User: The target is a DUF982 domain-containing protein from Mesorhizobium.

Target sequence: MLRVPQSQFLGPEDLAICQRVFDQICADAMLDRDSTDSQALALTVLTFFQRGAVDHDELLAAVLSRLEEFTKPRGEN

Starting antibody Fv, with heavy (H:) and light (L:) chains each numbered sequentially: VH: QVQLQQSGAELARPGASVKLSCKATGYTLYGPRVQWVKQRPGQGMEWIGAINTLLSRTRYTQKFKGKATLTADKSSSTAFMQLRSLASEDSAVYYCARFVYIGSHMAYIYWGQGTTLTVSS VL: QAVVTQESALTTSPGETVTLTCRSSTGAITPSNQPNWVQEKPDHLFTGLIGGTSNRMPGVPARFSGSLIGDKAALTITGAQTEDEAIYFCALEYNYLYVFGGGTKLTVL

Here is the predicted structure of the unmutated complex.
Amino acid sequence: MLRVPQSQFLGPEDLAICQRVFDQICADAMLDRDSTDSQALALTVLTFFQRGAVDHDELLAAVLSRLEEFTKPRGEN
Amino acid sequence: QVQLQQSGAELARPGASVKLSCKATGYTLYGPRVQWVKQRPGQGMEWIGAINTLLSRTRYTQKFKGKATLTADKSSSTAFMQLRSLASEDSAVYYCARFVYIGSHMAYIYWGQGTTLTVSS
Amino acid sequence: QAVVTQESALTTSPGETVTLTCRSSTGAITPSNQPNWVQEKPDHLFTGLIGGTSNRMPGVPARFSGSLIGDKAALTITGAQTEDEAIYFCALEYNYLYVFGGGTKLTVL
């Protein structure tokens, strides 16, 4: 589940976009909800949203590009 | 349009290893979760495991731990399954499948054409 | 380990509505189990029909629908056709692992 700091003045529509992108990546990557990796993903999603990637497809692409920077070398689950 | 192209039929001897491939083509917004399935006559469908091809994260059914090893090459969008210590019971058709999620919901499922493995005694 | 159970065989006629079911040994099926349906035709021709309970794959005829009915997942064929004669598998996800049912052989006479 995506967590957003209270100090971020995000509306319900903004949170829904972030949550949907987070959930999709968690499902594809088989990330445990309470893992360190899922927490890092949540922060990454929020960071890119706050930097102006406010469209679902833009946000997803930005987060995926960031994750590709971490693809070497990745371990198993 | 997502397509899965699997490697061709394999003939192997007991004790050998084989590496099967599954190449994904088409547009994707994220590296896919690629599933592997075994089908033997009379044995139905057995789920082997899955890999996320971007991050190389894996899950296996317990039965296939030690038998199957899943890997991926992100640059070619190809997933691999290595089967070791082959025996006659490993003779089967092996499928890869791609599950595509929109949010937490599985929206699309694509299947490869299958690879026949024959382990001759 | 979870067991997924399907009818072994069903017979219908062209134009009839038939419902195939999928049951989990662990309890009621929920959307989190990602119930999905696959059609197998002769020569190992596999076609994904339904994902995530009810999402019809592109190109799959509208007569195929997926749902949850009671504790079970269901595949309904509204107005069955002779080319629908096939084996239908359901699969359920448990903590990112999948378990297949035994498959239902549908005969259309």

All structures and outcomes here come from a computer model rather than laboratory measurement.

The first round changes H:leucine 55 to glutamine and H:arginine 59 to threonine. What happens?

Expert: H:Leu55 grazes the target's Leu67 and Thr71, while H:Arg59 lies against Met30, hydrogen-bonds to its backbone and forms a salt bridge with Asp32. The variant is far less likely to bind, by the model, and has no reliable placement. Threonine is short and uncharged, so losing the salt bridge is a plausible cause.

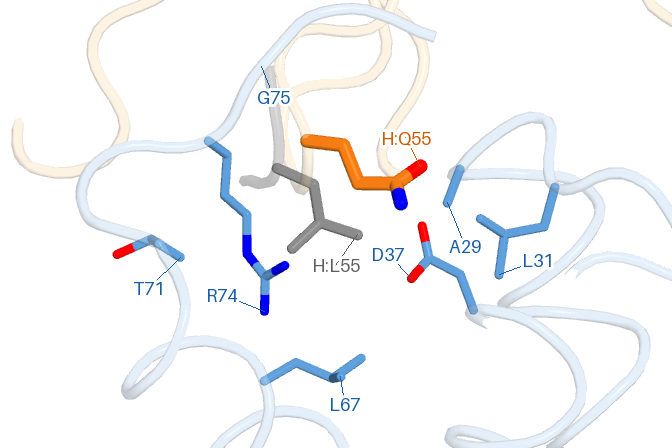
H:Leu55 to glutamine near the target's Leu67 and Thr71, overlaid on the template's pose, with the old side chain gray, the new orange and the target blue. Each close-up shows one of several predicted models, with close polar atoms joined by dashes; the text counts only contacts that most of the models share.

User: What about H:tyrosine 30 to tryptophan with H:tyrosine 101 to lysine?

Expert: H:Tyr30 rests on the target's Leu64. H:Tyr101 covers Ala27, and its backbone hydrogen-bonds to Gln24. The pair is expected to hurt badly, leaving the new contacts uncertain. Tryptophan may be too bulky, or lysine a poor substitute for a flat ring over alanine.

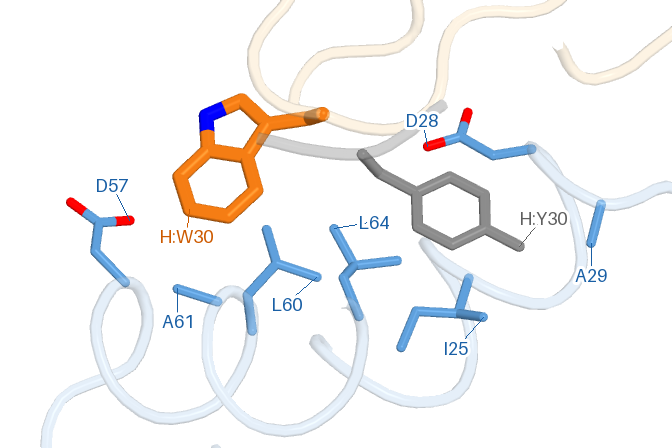
H:Tyr30 to tryptophan near the target's Leu60, Ala61 and Leu64.

User: And H:asparagine 52 to tyrosine, H:serine 56 to aspartate, H:threonine 58 to leucine and H:glycine 103 to asparagine?

Expert: H:Asn52 hydrogen-bonds to the backbone of the target's Asp28, and H:Gly103 bonds through its own backbone to Gln24. H:Ser56 only brushes Arg74, and H:Thr58 just reaches Met30. This set comes out far behind in the prediction, with no convincing complex. Larger residues at H:52 and H:103 could disrupt those close hydrogen bonds.

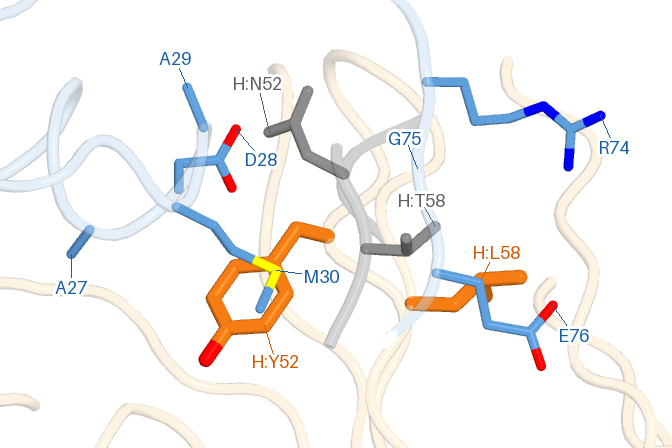
H:Asn52 to tyrosine and H:Thr58 to leucine around the target's Asp28, Ala29 and Met30.

User: Suppose we change H:glycine 31 to threonine, H:alanine 50 to phenylalanine, H:isoleucine 51 to valine and H:serine 104 to leucine?

Expert: H:Gly31 has no lasting contact. H:Ala50 sits against the target's Met30, which H:Ile51 skims, and H:Ser104 meets Asp23. Binding becomes much less likely, by the model, and no dependable pose emerges. Phenylalanine may fill the space Met30 needs, and leucine offers an aspartate no polar partner.

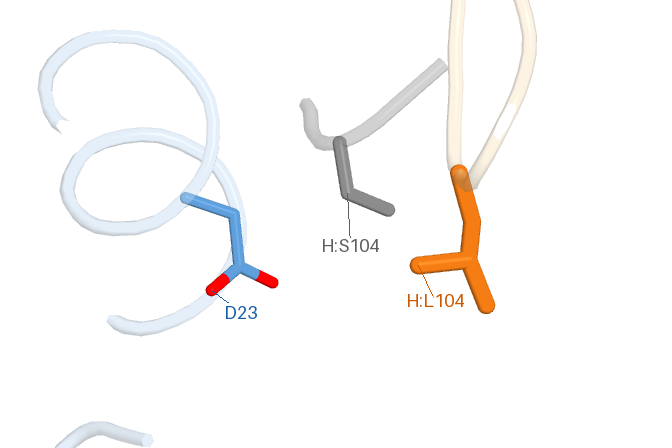
H:Ser104 to leucine beside the target's Asp23, overlaid on the template's pose.

User: How about H:asparagine 52 to phenylalanine and H:threonine 58 to isoleucine?

Expert: H:Asn52 nestles against the target's Asp28 and Ala29, whereas H:Thr58 is peripheral. The prediction puts this variant well behind the template and cannot place it securely. Phenylalanine cannot supply asparagine's hydrogen bond, making it the likelier culprit, though neither change is tested alone.

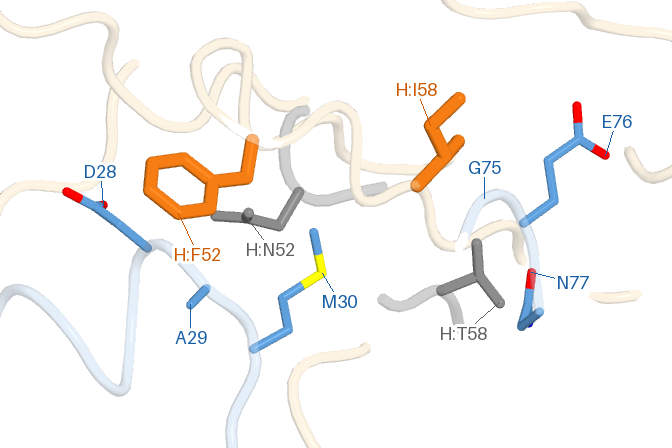
H:Asn52 to phenylalanine and H:Thr58 to isoleucine near the target's Asp28, Ala29 and Met30.

User: What do H:leucine 55 to asparagine and H:glycine 103 to lysine do?

Expert: H:Leu55 lightly touches the target's Leu67, and H:Gly103 makes backbone-to-backbone contact with Gln24. Heavy damage is expected, and the docking is unresolved. Glycine permits close approaches and backbone angles that lysine may not, while asparagine puts a polar group beside a greasy leucine.

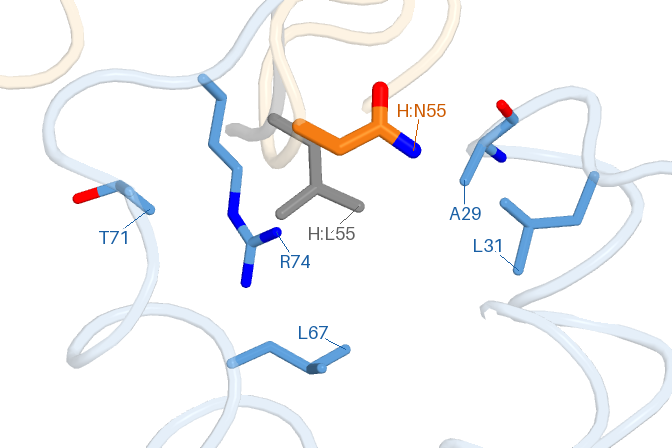
H:Leu55 to asparagine near the target's Leu67 and Thr71, overlaid on the template's pose.

User: And H:tyrosine 30 to arginine, H:asparagine 52 to isoleucine, H:leucine 54 to phenylalanine and H:arginine 57 to valine?

Expert: In order, these touch the target's Leu64, Asp28, Glu68 and Ala29. The design is far less likely to bind, by the model, and its contacts cannot be trusted. Isoleucine and valine lack the groups with which H:Asn52 and H:Arg57 hydrogen-bond to the target's backbone, which may explain the loss.

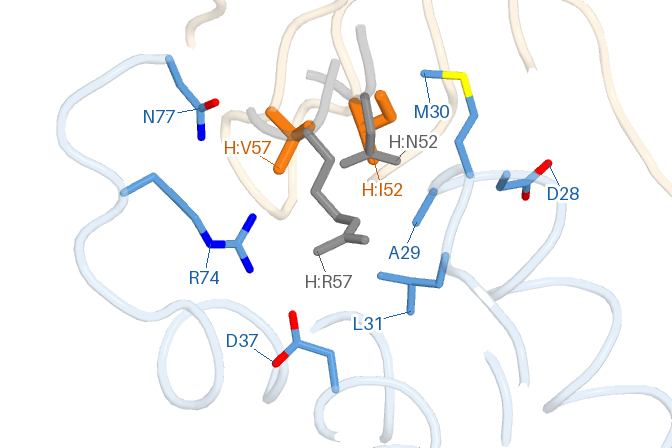
H:Arg57 to valine and H:Asn52 to isoleucine beside the target's Asp28, Ala29 and Leu31.

User: What if we change H:tyrosine 30 to asparagine and H:glycine 31 to aspartate?

Expert: Of these, only H:Tyr30 has a steady contact, with the target's Leu64. The variant falls a long way behind in the prediction, without a settled pose. Asparagine gives up the ring's nonpolar surface, and the added aspartate may repel the target's nearby Asp28.

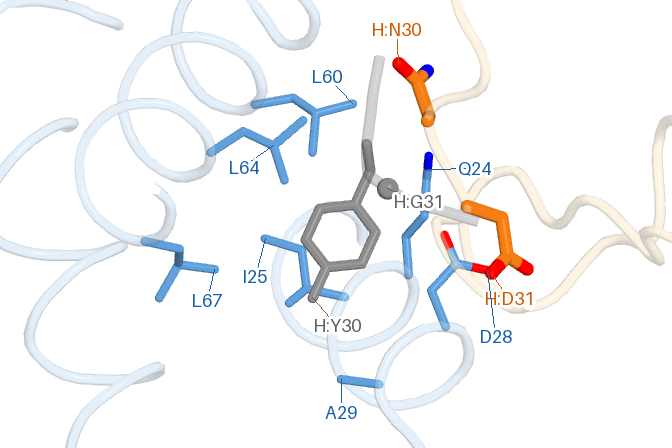
H:Tyr30 to asparagine and H:Gly31 to aspartate near the target's Asp28 and Leu64, overlaid on the template's pose.

User: How does H:leucine 29 to tyrosine fare with H:arginine 59 to tyrosine?

Expert: H:Leu29 makes no regular contact, while H:Arg59 engages the target's Met30 and Asp32. These changes are expected to hurt severely, and the model finds no clear fit. Tyrosine cannot replace the charge pairing with Asp32, although a ring at H:29 might also distort its own loop.

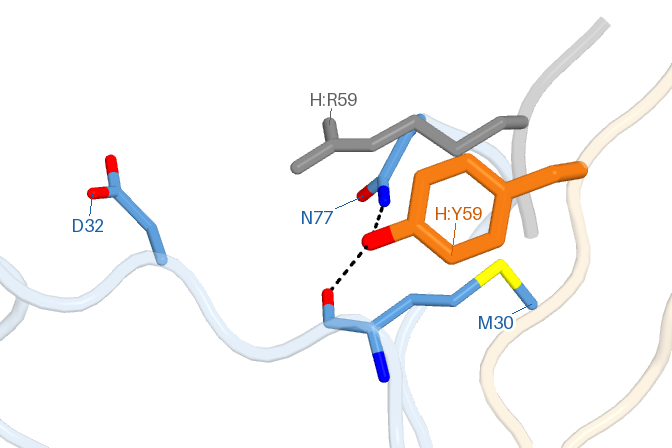
H:Arg59 to tyrosine near the target's Met30 and Asp32.

User: And H:glycine 31 to leucine, H:threonine 58 to lysine, H:tyrosine 101 to proline and H:serine 104 to arginine?

Expert: H:Gly31 and H:Thr58 touch little or nothing. H:Tyr101 meets the target's Gln24 and Ala27, and H:Ser104 meets Asp23. The combination comes out far behind in the prediction, with its position undetermined. Arginine might suit Asp23, but proline removes a ring and constrains a backbone that hydrogen-bonds to Gln24.

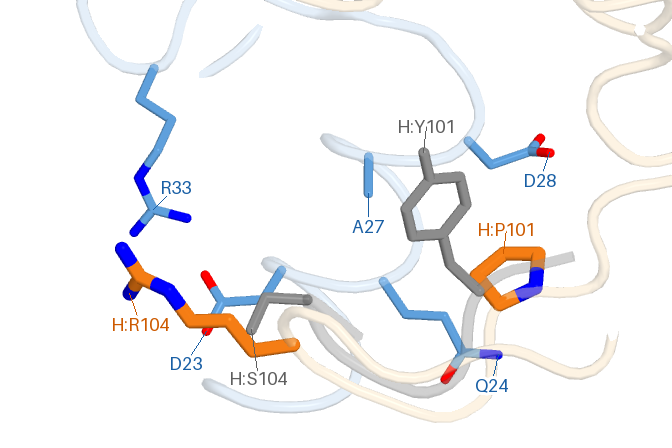
H:Tyr101 to proline and H:Ser104 to arginine near the target's Asp23, Gln24 and Ala27.

User: What about H:alanine 50 to phenylalanine, H:asparagine 52 to glutamine, H:leucine 55 to arginine and L:tyrosine 96 to tryptophan?

Expert: H:Ala50 and L:Tyr96 both contact the target's Met30, and L:Tyr96 also hydrogen-bonds to Leu31's backbone. H:Asn52 holds Asp28, and H:Leu55 skims Leu67. By the model, binding is much less likely, and no credible arrangement appears. Every replacement is larger, so crowding around the target's Met30 loop is a reasonable guess.

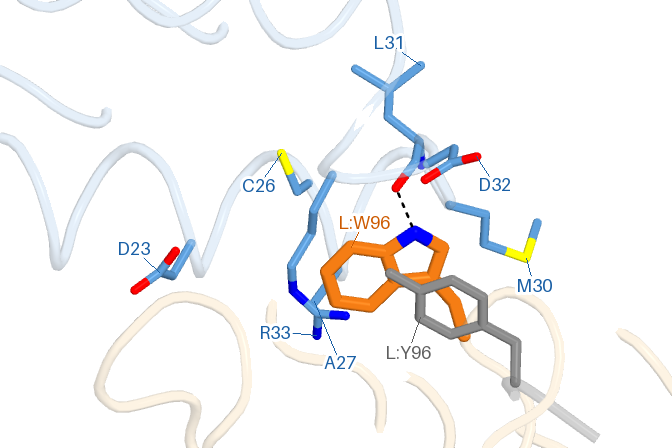
L:Tyr96 to tryptophan near the target's Met30, Leu31 and Asp32.

User: Suppose we change H:leucine 29 to tyrosine, H:serine 56 to asparagine, H:arginine 59 to aspartate and H:tyrosine 101 to histidine?

Expert: H:Leu29 and H:Ser56 have little contact, but H:Arg59 pairs with the target's Asp32 and H:Tyr101 covers Ala27. This is expected to hurt greatly, and the pose is again doubtful. Aspartate at H:59 probably turns attraction to Asp32 into repulsion.

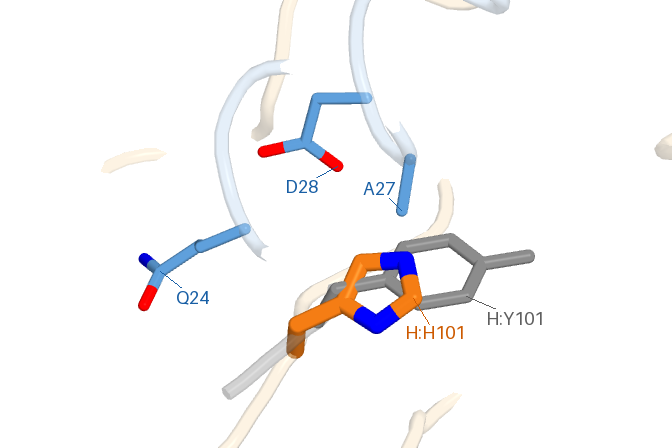
H:Tyr101 to histidine near the target's Gln24, Ala27 and Asp28, overlaid on the template's pose.

User: How about H:glycine 31 to serine and H:phenylalanine 99 to methionine?

Expert: Neither old residue touches the target consistently. The variant comes out behind in the prediction, so the starting design remains the template. H:Ser31 just grazes the target's Asp28, H:Met99 has no steady contact, and H:Arg57 now lies near the target's like-charged Arg74. That repulsion may contribute, but the contacts at the changed positions explain little.

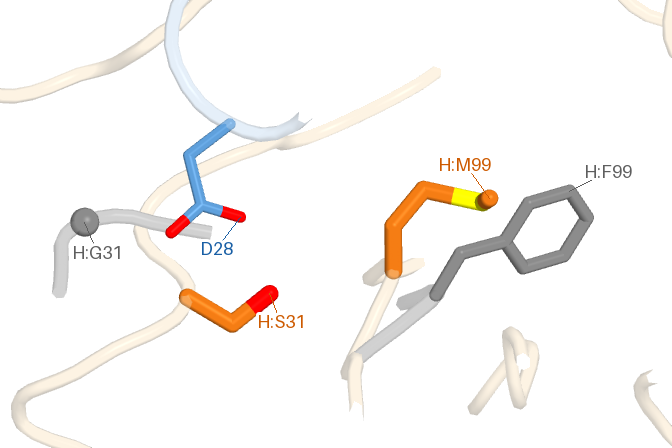
H:Gly31 to serine and H:Phe99 to methionine, with the target's Asp28.

User: And H:glycine 31 to tyrosine, H:leucine 55 to isoleucine, H:serine 56 to glycine and L:tyrosine 96 to phenylalanine?

Expert: H:Gly31 has no stable partner, H:Leu55 brushes the target's Leu67 and Thr71, and H:Ser56 brushes Arg74. L:Tyr96 lies on Met30 and Leu31, with a hydrogen bond to the latter's backbone. This design is more likely to bind, by the model, and becomes the template with all four changes.

H:Ile55 now sits firmly on Leu67 and Thr71. L:Phe96 loses the hydrogen bond but keeps its packing and adds Asp32. Elsewhere, H:Tyr30 gains Leu60, and H:Arg57 stops packing against Ala29. H:Tyr31 and H:Gly56 make no steady contacts. Better nonpolar fit may explain the gain, but no single change can be credited.

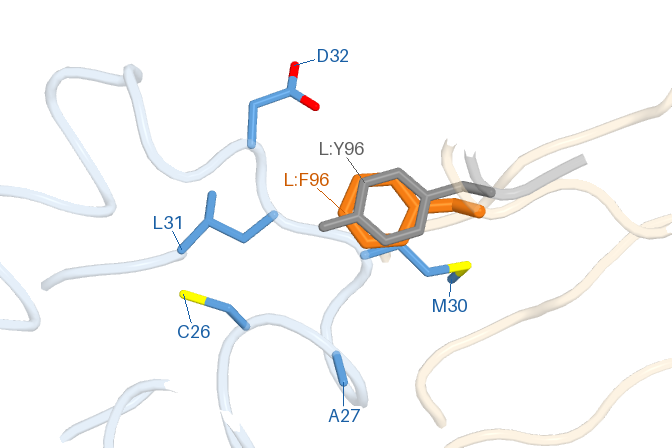
L:Tyr96 to phenylalanine beside the target's Met30, Leu31 and Asp32.

User: What about H:proline 32 to histidine and H:arginine 57 to asparagine?

Expert: In the new template, H:Pro32 leans on the target's Asp28, and H:Arg57 hydrogen-bonds to the backbones of Ala29 and Met30. The pair is expected to help, and both changes carry forward.

H:Asn57 keeps the bond to Ala29. Asp28 gains hydrogen bonds from H:Asn52 and the backbones of H:His32 and H:Arg33, although H:Asn52's packing on Asp28 and H:Tyr30's on Leu64 are lost. Replacing proline frees a backbone NH, which plausibly helps cradle the aspartate. Asparagine may also avoid repelling the target's Arg74, but the two effects cannot be separated.

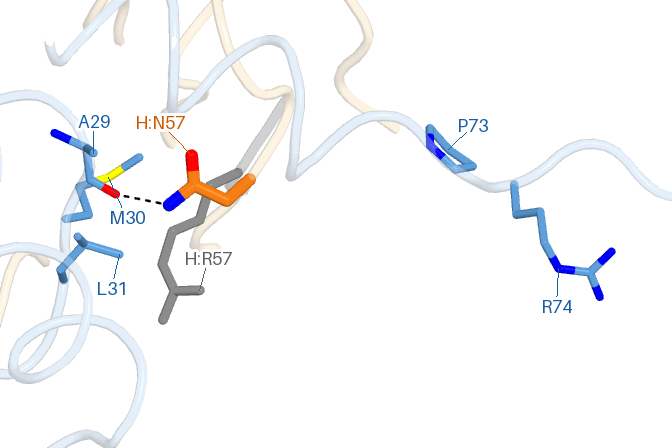
H:Arg57 to asparagine near the target's Ala29, Met30 and Arg74.

User: Which design is best overall?

Expert: This latest template comes out far ahead of the start in the prediction, with a confidently modelled interface. It carries H:Tyr31, H:His32, H:Ile55, H:Gly56, H:Asn57 and L:Phe96.

Final sequences: VH: QVQLQQSGAELARPGASVKLSCKATGYTLYYHRVQWVKQRPGQGMEWIGAINTLIGNTRYTQKFKGKATLTADKSSSTAFMQLRSLASEDSAVYYCARFVYIGSHMAYIYWGQGTTLTVSS VL: QAVVTQESALTTSPGETVTLTCRSSTGAITPSNQPNWVQEKPDHLFTGLIGGTSNRMPGVPARFSGSLIGDKAALTITGAQTEDEAIYFCALEYNFLYVFGGGTKLTVL

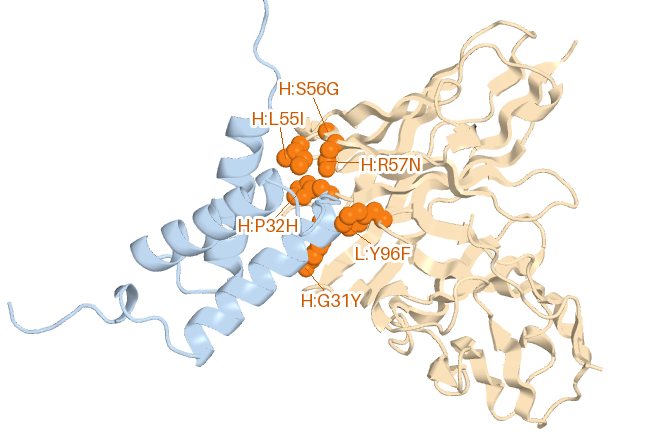
The final complex, with the target pale blue, the binder pale orange and the changed side chains as orange spheres.

User: What does this target want from a binder?

Expert: The predictions favor a close grip on the target's stretch from Ala27 to Asp32. Hydrogen-bonding side chains at H:Arg33, H:Asn52, H:Asn57 and H:Arg59 hold its backbone, while H:Asn52 and the backbones at H:32 and H:33 bond to Asp28. Small H:Ala50 and aromatic L:Phe96 accommodate Met30. Positive charges meet the target's acids, with H:Arg59 at Asp32 and framework H:Lys74 at Glu68.

The neighboring helices appear to suit nonpolar surfaces: H:Tyr30 on Leu60 and Ala61, H:Leu54 on Leu64, H:Ile55 on Thr71 and H:Tyr101 on Ala27. Small H:Gly103 and H:Ser104 sit against Gln24 and Asp23.

The predictions argue against added bulk at H:50, H:52 or H:103, polar residues at H:55, removing the charge at H:59 and replacing the tyrosines at H:30 or H:101. Since every round combines changes, these preferences are inferences rather than isolated effects.